# Changing a minibinder against an IrrE N-terminal-like domain-containing protein

The target is an IrrE N-terminal-like domain-containing protein from Bacillaceae.

Target sequence: MICFCEELDREKYGITDKIVILEGKETILNVYGLKSGHYLELAGIDTRLLTMFYKSLIPGVDWFIVVYDYKQFCSDAEMKEAIIWHELGHIEHPVEKNQHNVESEIRCDELAIKRGYKEGIKKVLDLTHSMARTLNNQLLADMTTQRLMRMSG

Starting binder sequence: EKLDRFIIQLYAADLDARGKGLNIAEFRDYETDKHYAVEEDGNNYALYELPSEGSDEFTLLATFNGVTKEEAYKKIYDFLQ

Every structure here, and every verdict on binding, comes from a computed model of the interface and not from measurement.

Step 1. Is the R28M variant predicted to bind the target more strongly than the starting design? Prediction: no, it appears to bind far more weakly. R28, on the binder's first strand, lies against target M1 and C3, pairs its backbone with target I2 and forms a salt bridge with target E23. Methionine is long and flexible too, but uncharged, and the variant cannot be placed on the target with confidence. Losing the salt bridge is a plausible cause. The starting design remains the incumbent, our best so far.

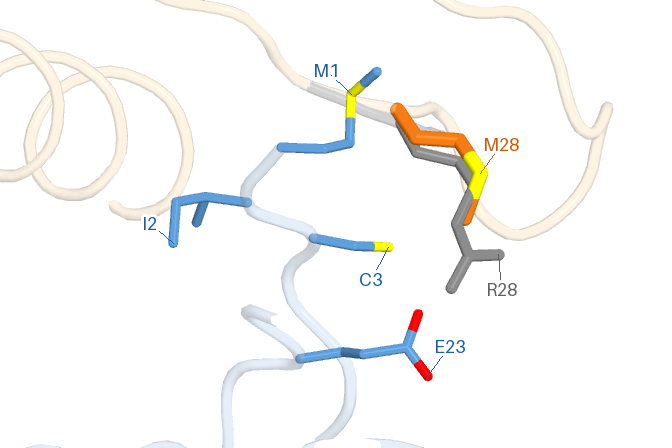
R28M beside target M1, I2, C3 and E23, with the old side chain in gray, the new one in orange and target residues in blue. Dashes in these pictures mark polar contacts in a single prediction; a bond that most other predictions lack is treated as absent in the text.

Step 2. Would D16Y, in the binder's first helix, bind better or worse than the incumbent? Prediction: worse. The aspartate touches target I2 and hydrogen-bonds to target T27, although it sits near the like charge of target E26. Tyrosine removes that repulsion and rests against E26 and T27, but gives up the hydrogen bond and the I2 contact. Those seem to be worth more than the relief, and D16 stays.

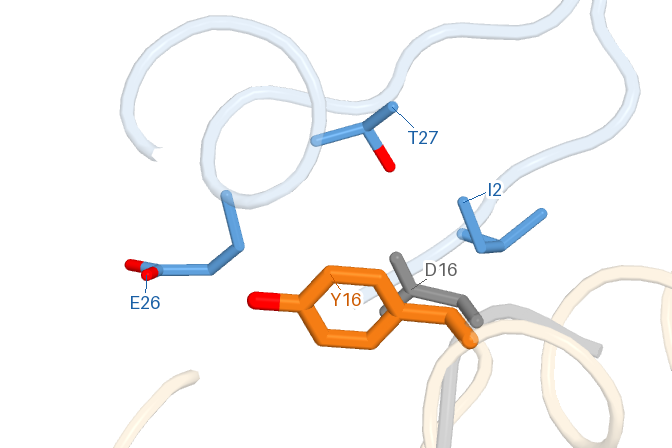
D16Y with target I2, E26 and T27.

Step 3. Would you expect E26K, on the binder's first strand, to destabilise the complex? Prediction: no, the complex is likely stabilised, and greatly. Glutamate and lysine both lie against target M1 and make a backbone hydrogen bond with target I2, so the direct contacts do not explain the gain. Perhaps reversing the charge suits a target surface that carries its own acidic E23 and E26, though the lysine shows no salt bridge. The E26K variant becomes the incumbent.

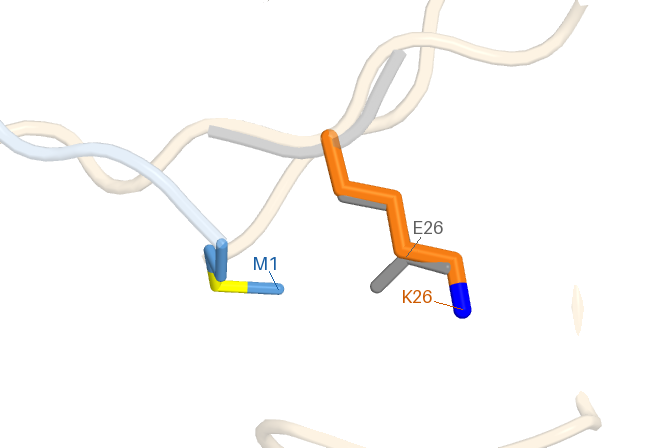
The binder's E26K change beside target M1.

Step 4. Can we order E53Y without worrying about losing binding? Prediction: no, binding likely drops. E53 sits in a binder loop, touching target M1 and lying close to the negative charge of target E26. Tyrosine keeps M1, adds contact with target K25 and removes the like-charge pairing. That sounds attractive, so the contacts leave the drop unexplained. We keep E53.

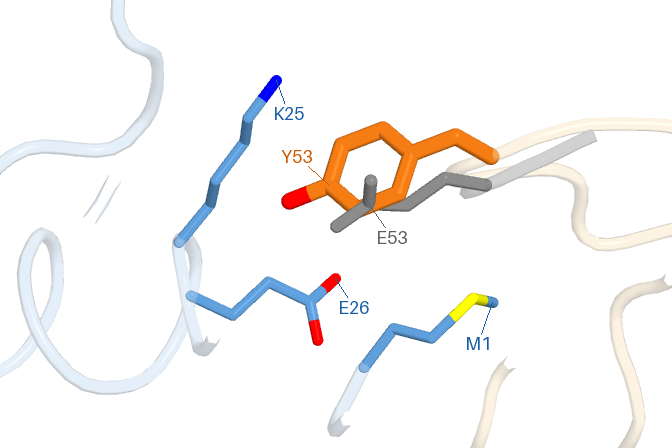
E53Y with target M1, K25 and E26.

Step 5. Is the interaction likely to be reinforced by K26R? Prediction: no, it is likely undermined. Arginine preserves the positive charge, the contact with target M1 and the backbone bond to target I2. Elsewhere, binder E53 is no longer close to target E26, which is hardly an obvious penalty. The cause is unclear, but positive charge alone is evidently not the whole story at this strand position. K26 stays.

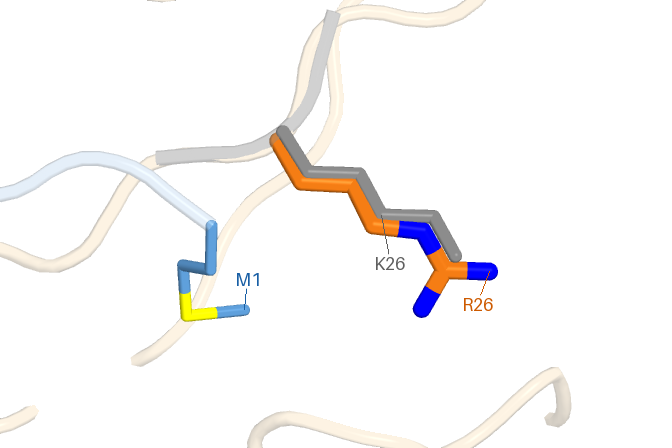
K26R next to target M1.

Step 6. Is the E53W variant predicted to bind more strongly? Prediction: no, it appears to bind more weakly. Tryptophan still touches target M1, and it leans on target E26 where the glutamate faced a like charge. Trading an apparent repulsion for a broad aromatic surface does not pay in this loop, for reasons the contacts do not reveal. The incumbent stands.

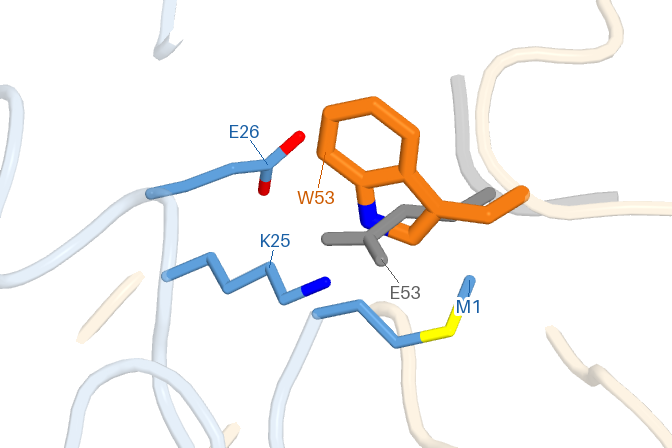
E53W with target M1, K25 and E26.

Step 7. Would I8L, in the first helix, bind better or worse than the incumbent? Prediction: far worse. Isoleucine sits in a hydrophobic patch formed by target F4, V61 and F64. Leucine keeps these neighbours and also reaches target V20 and I58, while binder Q9 loses its contact with target C3. The side chains are isomers, so shape is the likely issue: moving the branch point may alter how the helix seats. Touching more of the target need not mean fitting it better, and I8 stays.

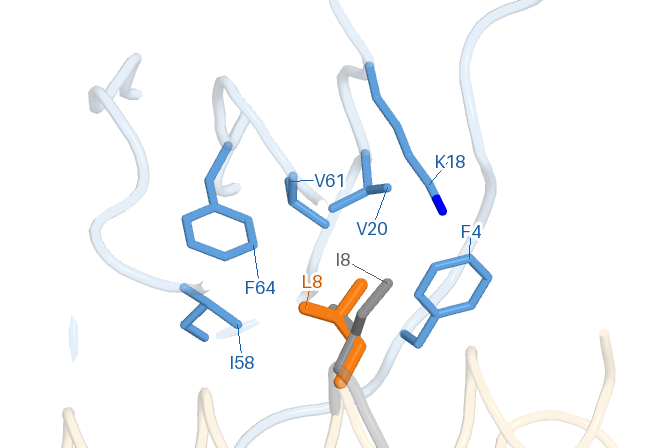
I8L among target F4, K18, V20, I58, V61 and F64.

Step 8. Would you expect E53F to destabilise the complex? Prediction: yes, it is likely destabilised. Whereas the glutamate touches target M1, phenylalanine finds no lasting partner on the target, and binder Q9 again slips off target C3. Those losses may contribute, although tyrosine and tryptophan keep M1 and also fall short. The change is dropped.

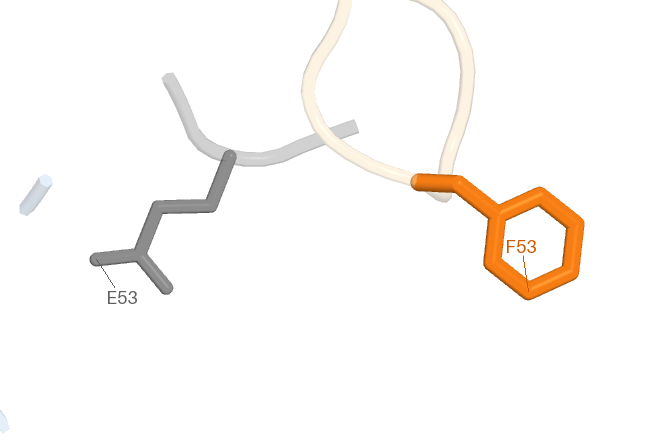
E53F, with the old binder laid onto the new pose and no target residue near enough to draw.

Step 9. Can we order R5I and count on keeping binding? Prediction: no, binding likely drops sharply. In the first helix, arginine and isoleucine both touch target F4. The differences appear further along, where binder I8 loses target F4 and binder Q9 loses target C3. A shorter, beta-branched residue may disturb the way this stretch of helix meets the target. We keep R5.

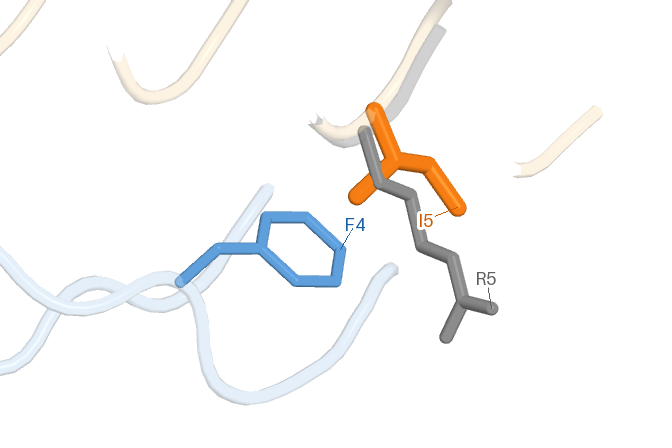
R5I against target F4.

Step 10. Is the interaction likely to be reinforced by R28I? Prediction: no, it is likely undermined severely. Isoleucine generally suits a strand, but it has neither arginine's reach along target M1 and C3 nor a charge to offer target E23. As with methionine, no reliable bound arrangement emerges, which suggests that hydrophobic surface cannot replace the charge pair. R28 stays.

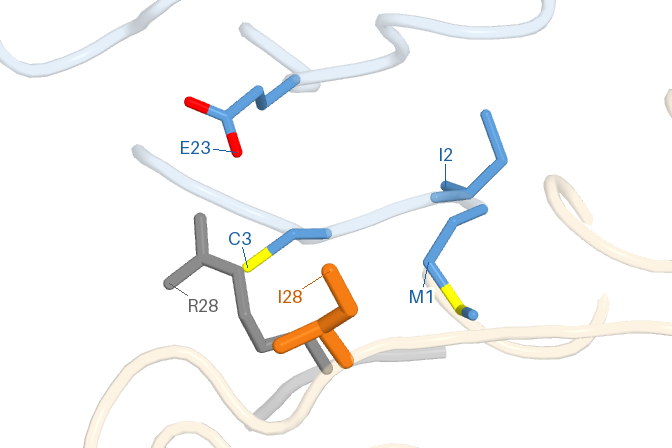
R28I with target M1, I2, C3 and E23.

Step 11. Is the Y30L variant predicted to bind more strongly? Prediction: yes, it appears to. In the loop after the binder's first strand, tyrosine rests against target C3 and Y70. Leucine holds on to both and adds target C5, although binder Q9 loses its contact with target C3. The smaller aliphatic side chain probably nestles more easily against the cysteines. Y30L joins E26K in the incumbent.

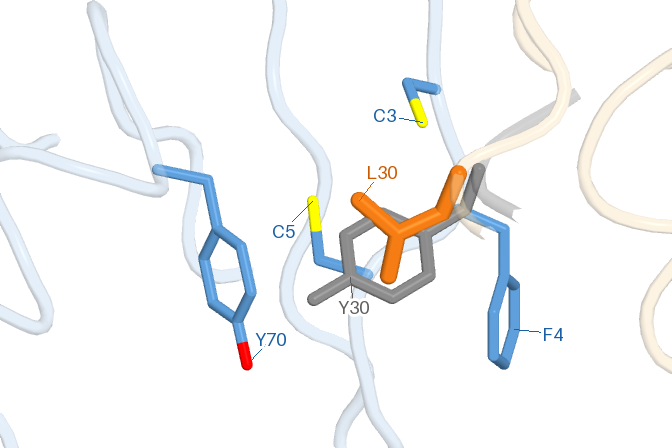
Y30L with target C3, F4, C5 and Y70.

Step 12. Would E53K bind better or worse than this new incumbent? Prediction: worse. You might expect a lysine in this loop to turn repulsion from target E26 into attraction. In the model, no salt bridge forms, the contact with target M1 goes, and the lysine settles on nothing else in the target. Opposite charges make a salt bridge only when geometry lets them meet. E53 stays.

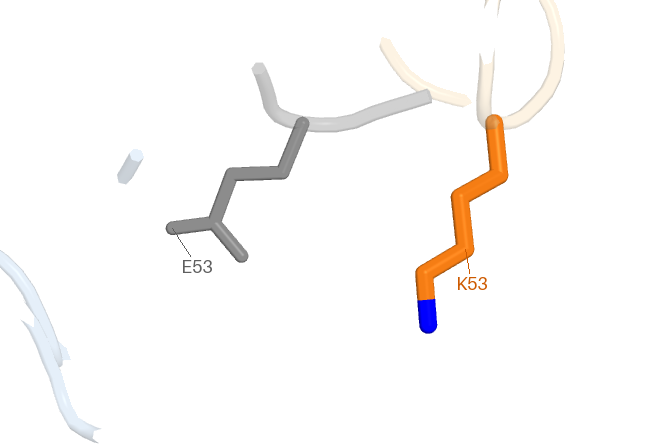
E53K, with the old binder superimposed on the new pose and no target residue within drawing range.

Step 13. Would you expect R5F to destabilise the complex? Prediction: yes, it is likely destabilised by a wide margin. Phenylalanine keeps arginine's contact with target F4 and adds target E7, but binder I8 comes away from F4. The same loss accompanies R5I, so arginine may matter for letting its helical neighbour sit properly. The incumbent is unchanged.

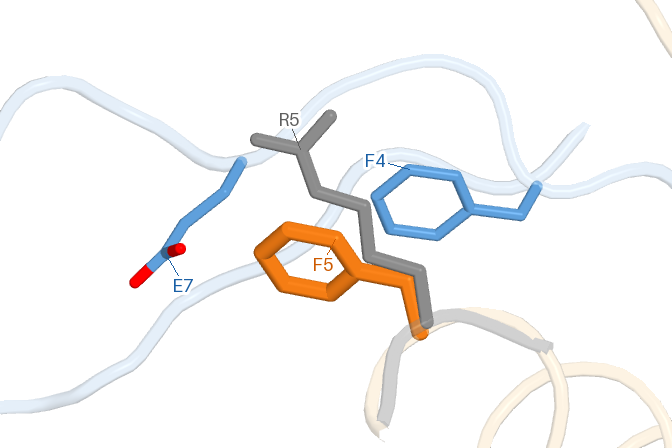
R5F beside target F4 and E7.

Step 14. Can we order R28D without fear for binding? Prediction: no, binding likely falls steeply. Aspartate is much shorter than the arginine that stretches along target M1 and C3, and it brings a negative charge where target E23 had a positive partner. Either could explain why the model finds no convincing placement for the binder. We keep R28.

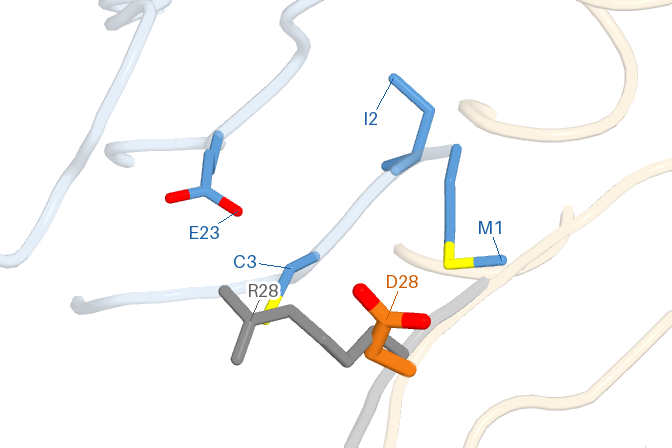
R28D laid onto the earlier design's pose, with target M1, I2, C3 and E23.

Step 15. Is the interaction likely to be reinforced by Q9M, in the first helix? Prediction: yes, it is likely reinforced. The glutamine touches target F4 and hydrogen-bonds to its backbone. Methionine gives up that bond, keeps F4 and recovers the contact with target C3 that went with Y30L. Flexible nonpolar packing seems to be worth more here than the hydrogen bond. Q9M is carried forward with E26K and Y30L.

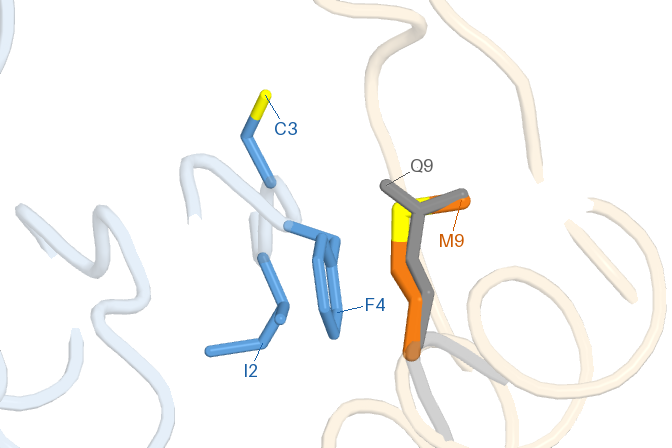
Q9M with target I2, C3 and F4.

Step 16. Is the F27G variant predicted to bind more strongly? Prediction: no, it appears to bind much more weakly. F27, on the binder's first strand, only grazes target M1 and I2, and glycine just brushes M1. Yet the binder shifts on the target, and its M9 loses target C3 and F4. The ring probably supports the binder's own structure, whereas glycine would leave a gap and loosen the strand. F27 stays.

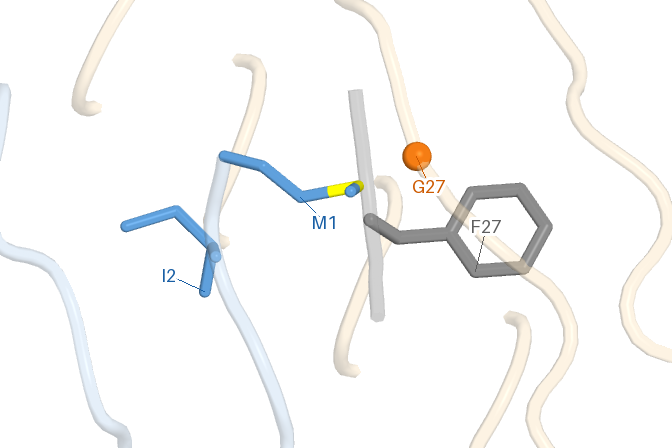
F27G near target M1 and I2.

Step 17. Would R28Y bind better or worse than the incumbent? Prediction: far worse. Tyrosine retains the contacts with target M1 and C3 and the backbone bond to target I2. It lacks the salt bridge to target E23, however, and binder L30 loses target C5 and Y70. With so much else preserved at position 28, the case for the charge pair grows, though the disturbed loop may share the blame. The incumbent stands.

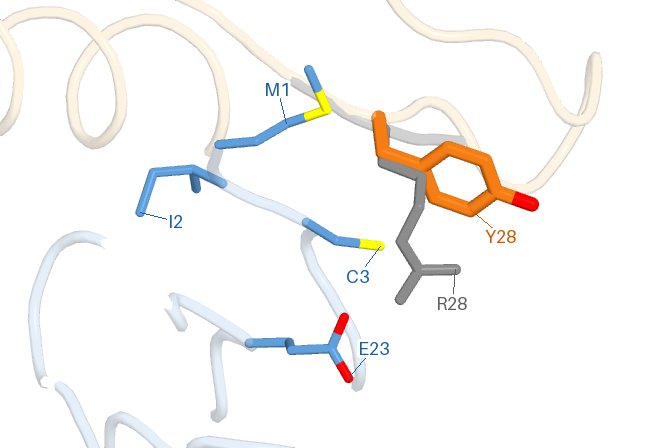
R28Y with target M1, I2, C3 and E23.

Step 18. Would you expect K26L to destabilise the complex? Prediction: no, stability likely stays about the same. Leucine, like lysine, lies against target M1 and keeps the backbone bond to target I2. Since a neutral residue does about as well, the gain from E26K may owe more to removing the glutamate than to adding a positive charge. With no clear advantage to leucine, K26 stays.

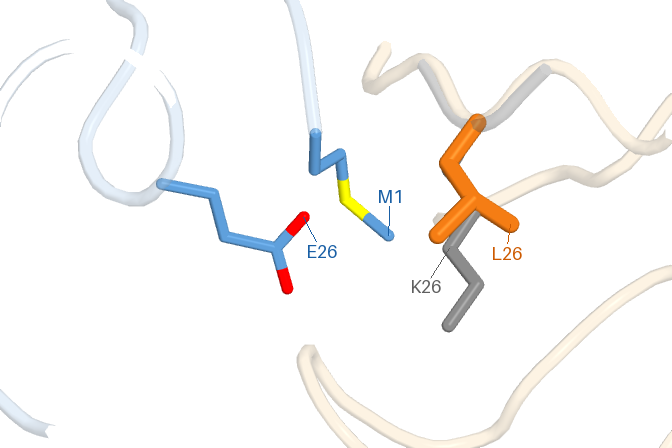
K26L with target M1 and E26.

The best design overall carries Q9M, E26K and Y30L. Its interface is modelled with confidence, and it is predicted to bind far better than the starting design.

Final binder sequence: EKLDRFIIMLYAADLDARGKGLNIAKFRDLETDKHYAVEEDGNNYALYELPSEGSDEFTLLATFNGVTKEEAYKKIYDFLQ

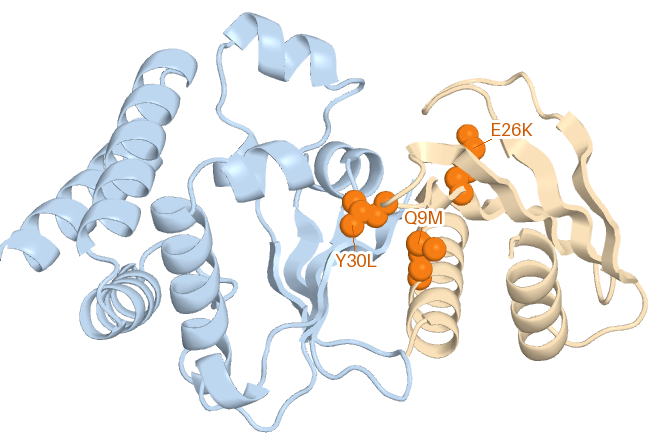
The whole final complex, with the target in pale blue, the binder in pale orange and the side chains that differ from the start as orange spheres.

So what does this target want from a binder? The predictions favor a strand that pairs with the backbone of target I2 and presents arginine at position 28 to target E23. Methionine, isoleucine, aspartate and tyrosine all fall far short there. Beside it, they favor keeping phenylalanine at binder position 27, probably as structural support, and lysine or leucine at 26, where arginine does less well and glutamate much less well. At loop position 30, leucine is preferred to tyrosine against target C3, C5 and Y70.

On the binder's helix, the predictions favor R5, I8 and M9 gathered around target F4: a long charged residue, a beta-branched hydrophobic one and a flexible nonpolar one. They also prefer binder D16, with its hydrogen bond to target T27, to tyrosine. Binder Y11 and L15 against target I58, binder A13 against target I2, binder H35 against target M1 and the salt bridge from binder K20 to target E26 round out the modelled interface, though no step tests them.

Finally, the predictions argue against isoleucine or phenylalanine at binder position 5, leucine at 8 and glycine at 27, each of which costs contacts elsewhere. At position 53 they favor keeping glutamate over any aromatic residue tried or lysine, despite the like charge nearby.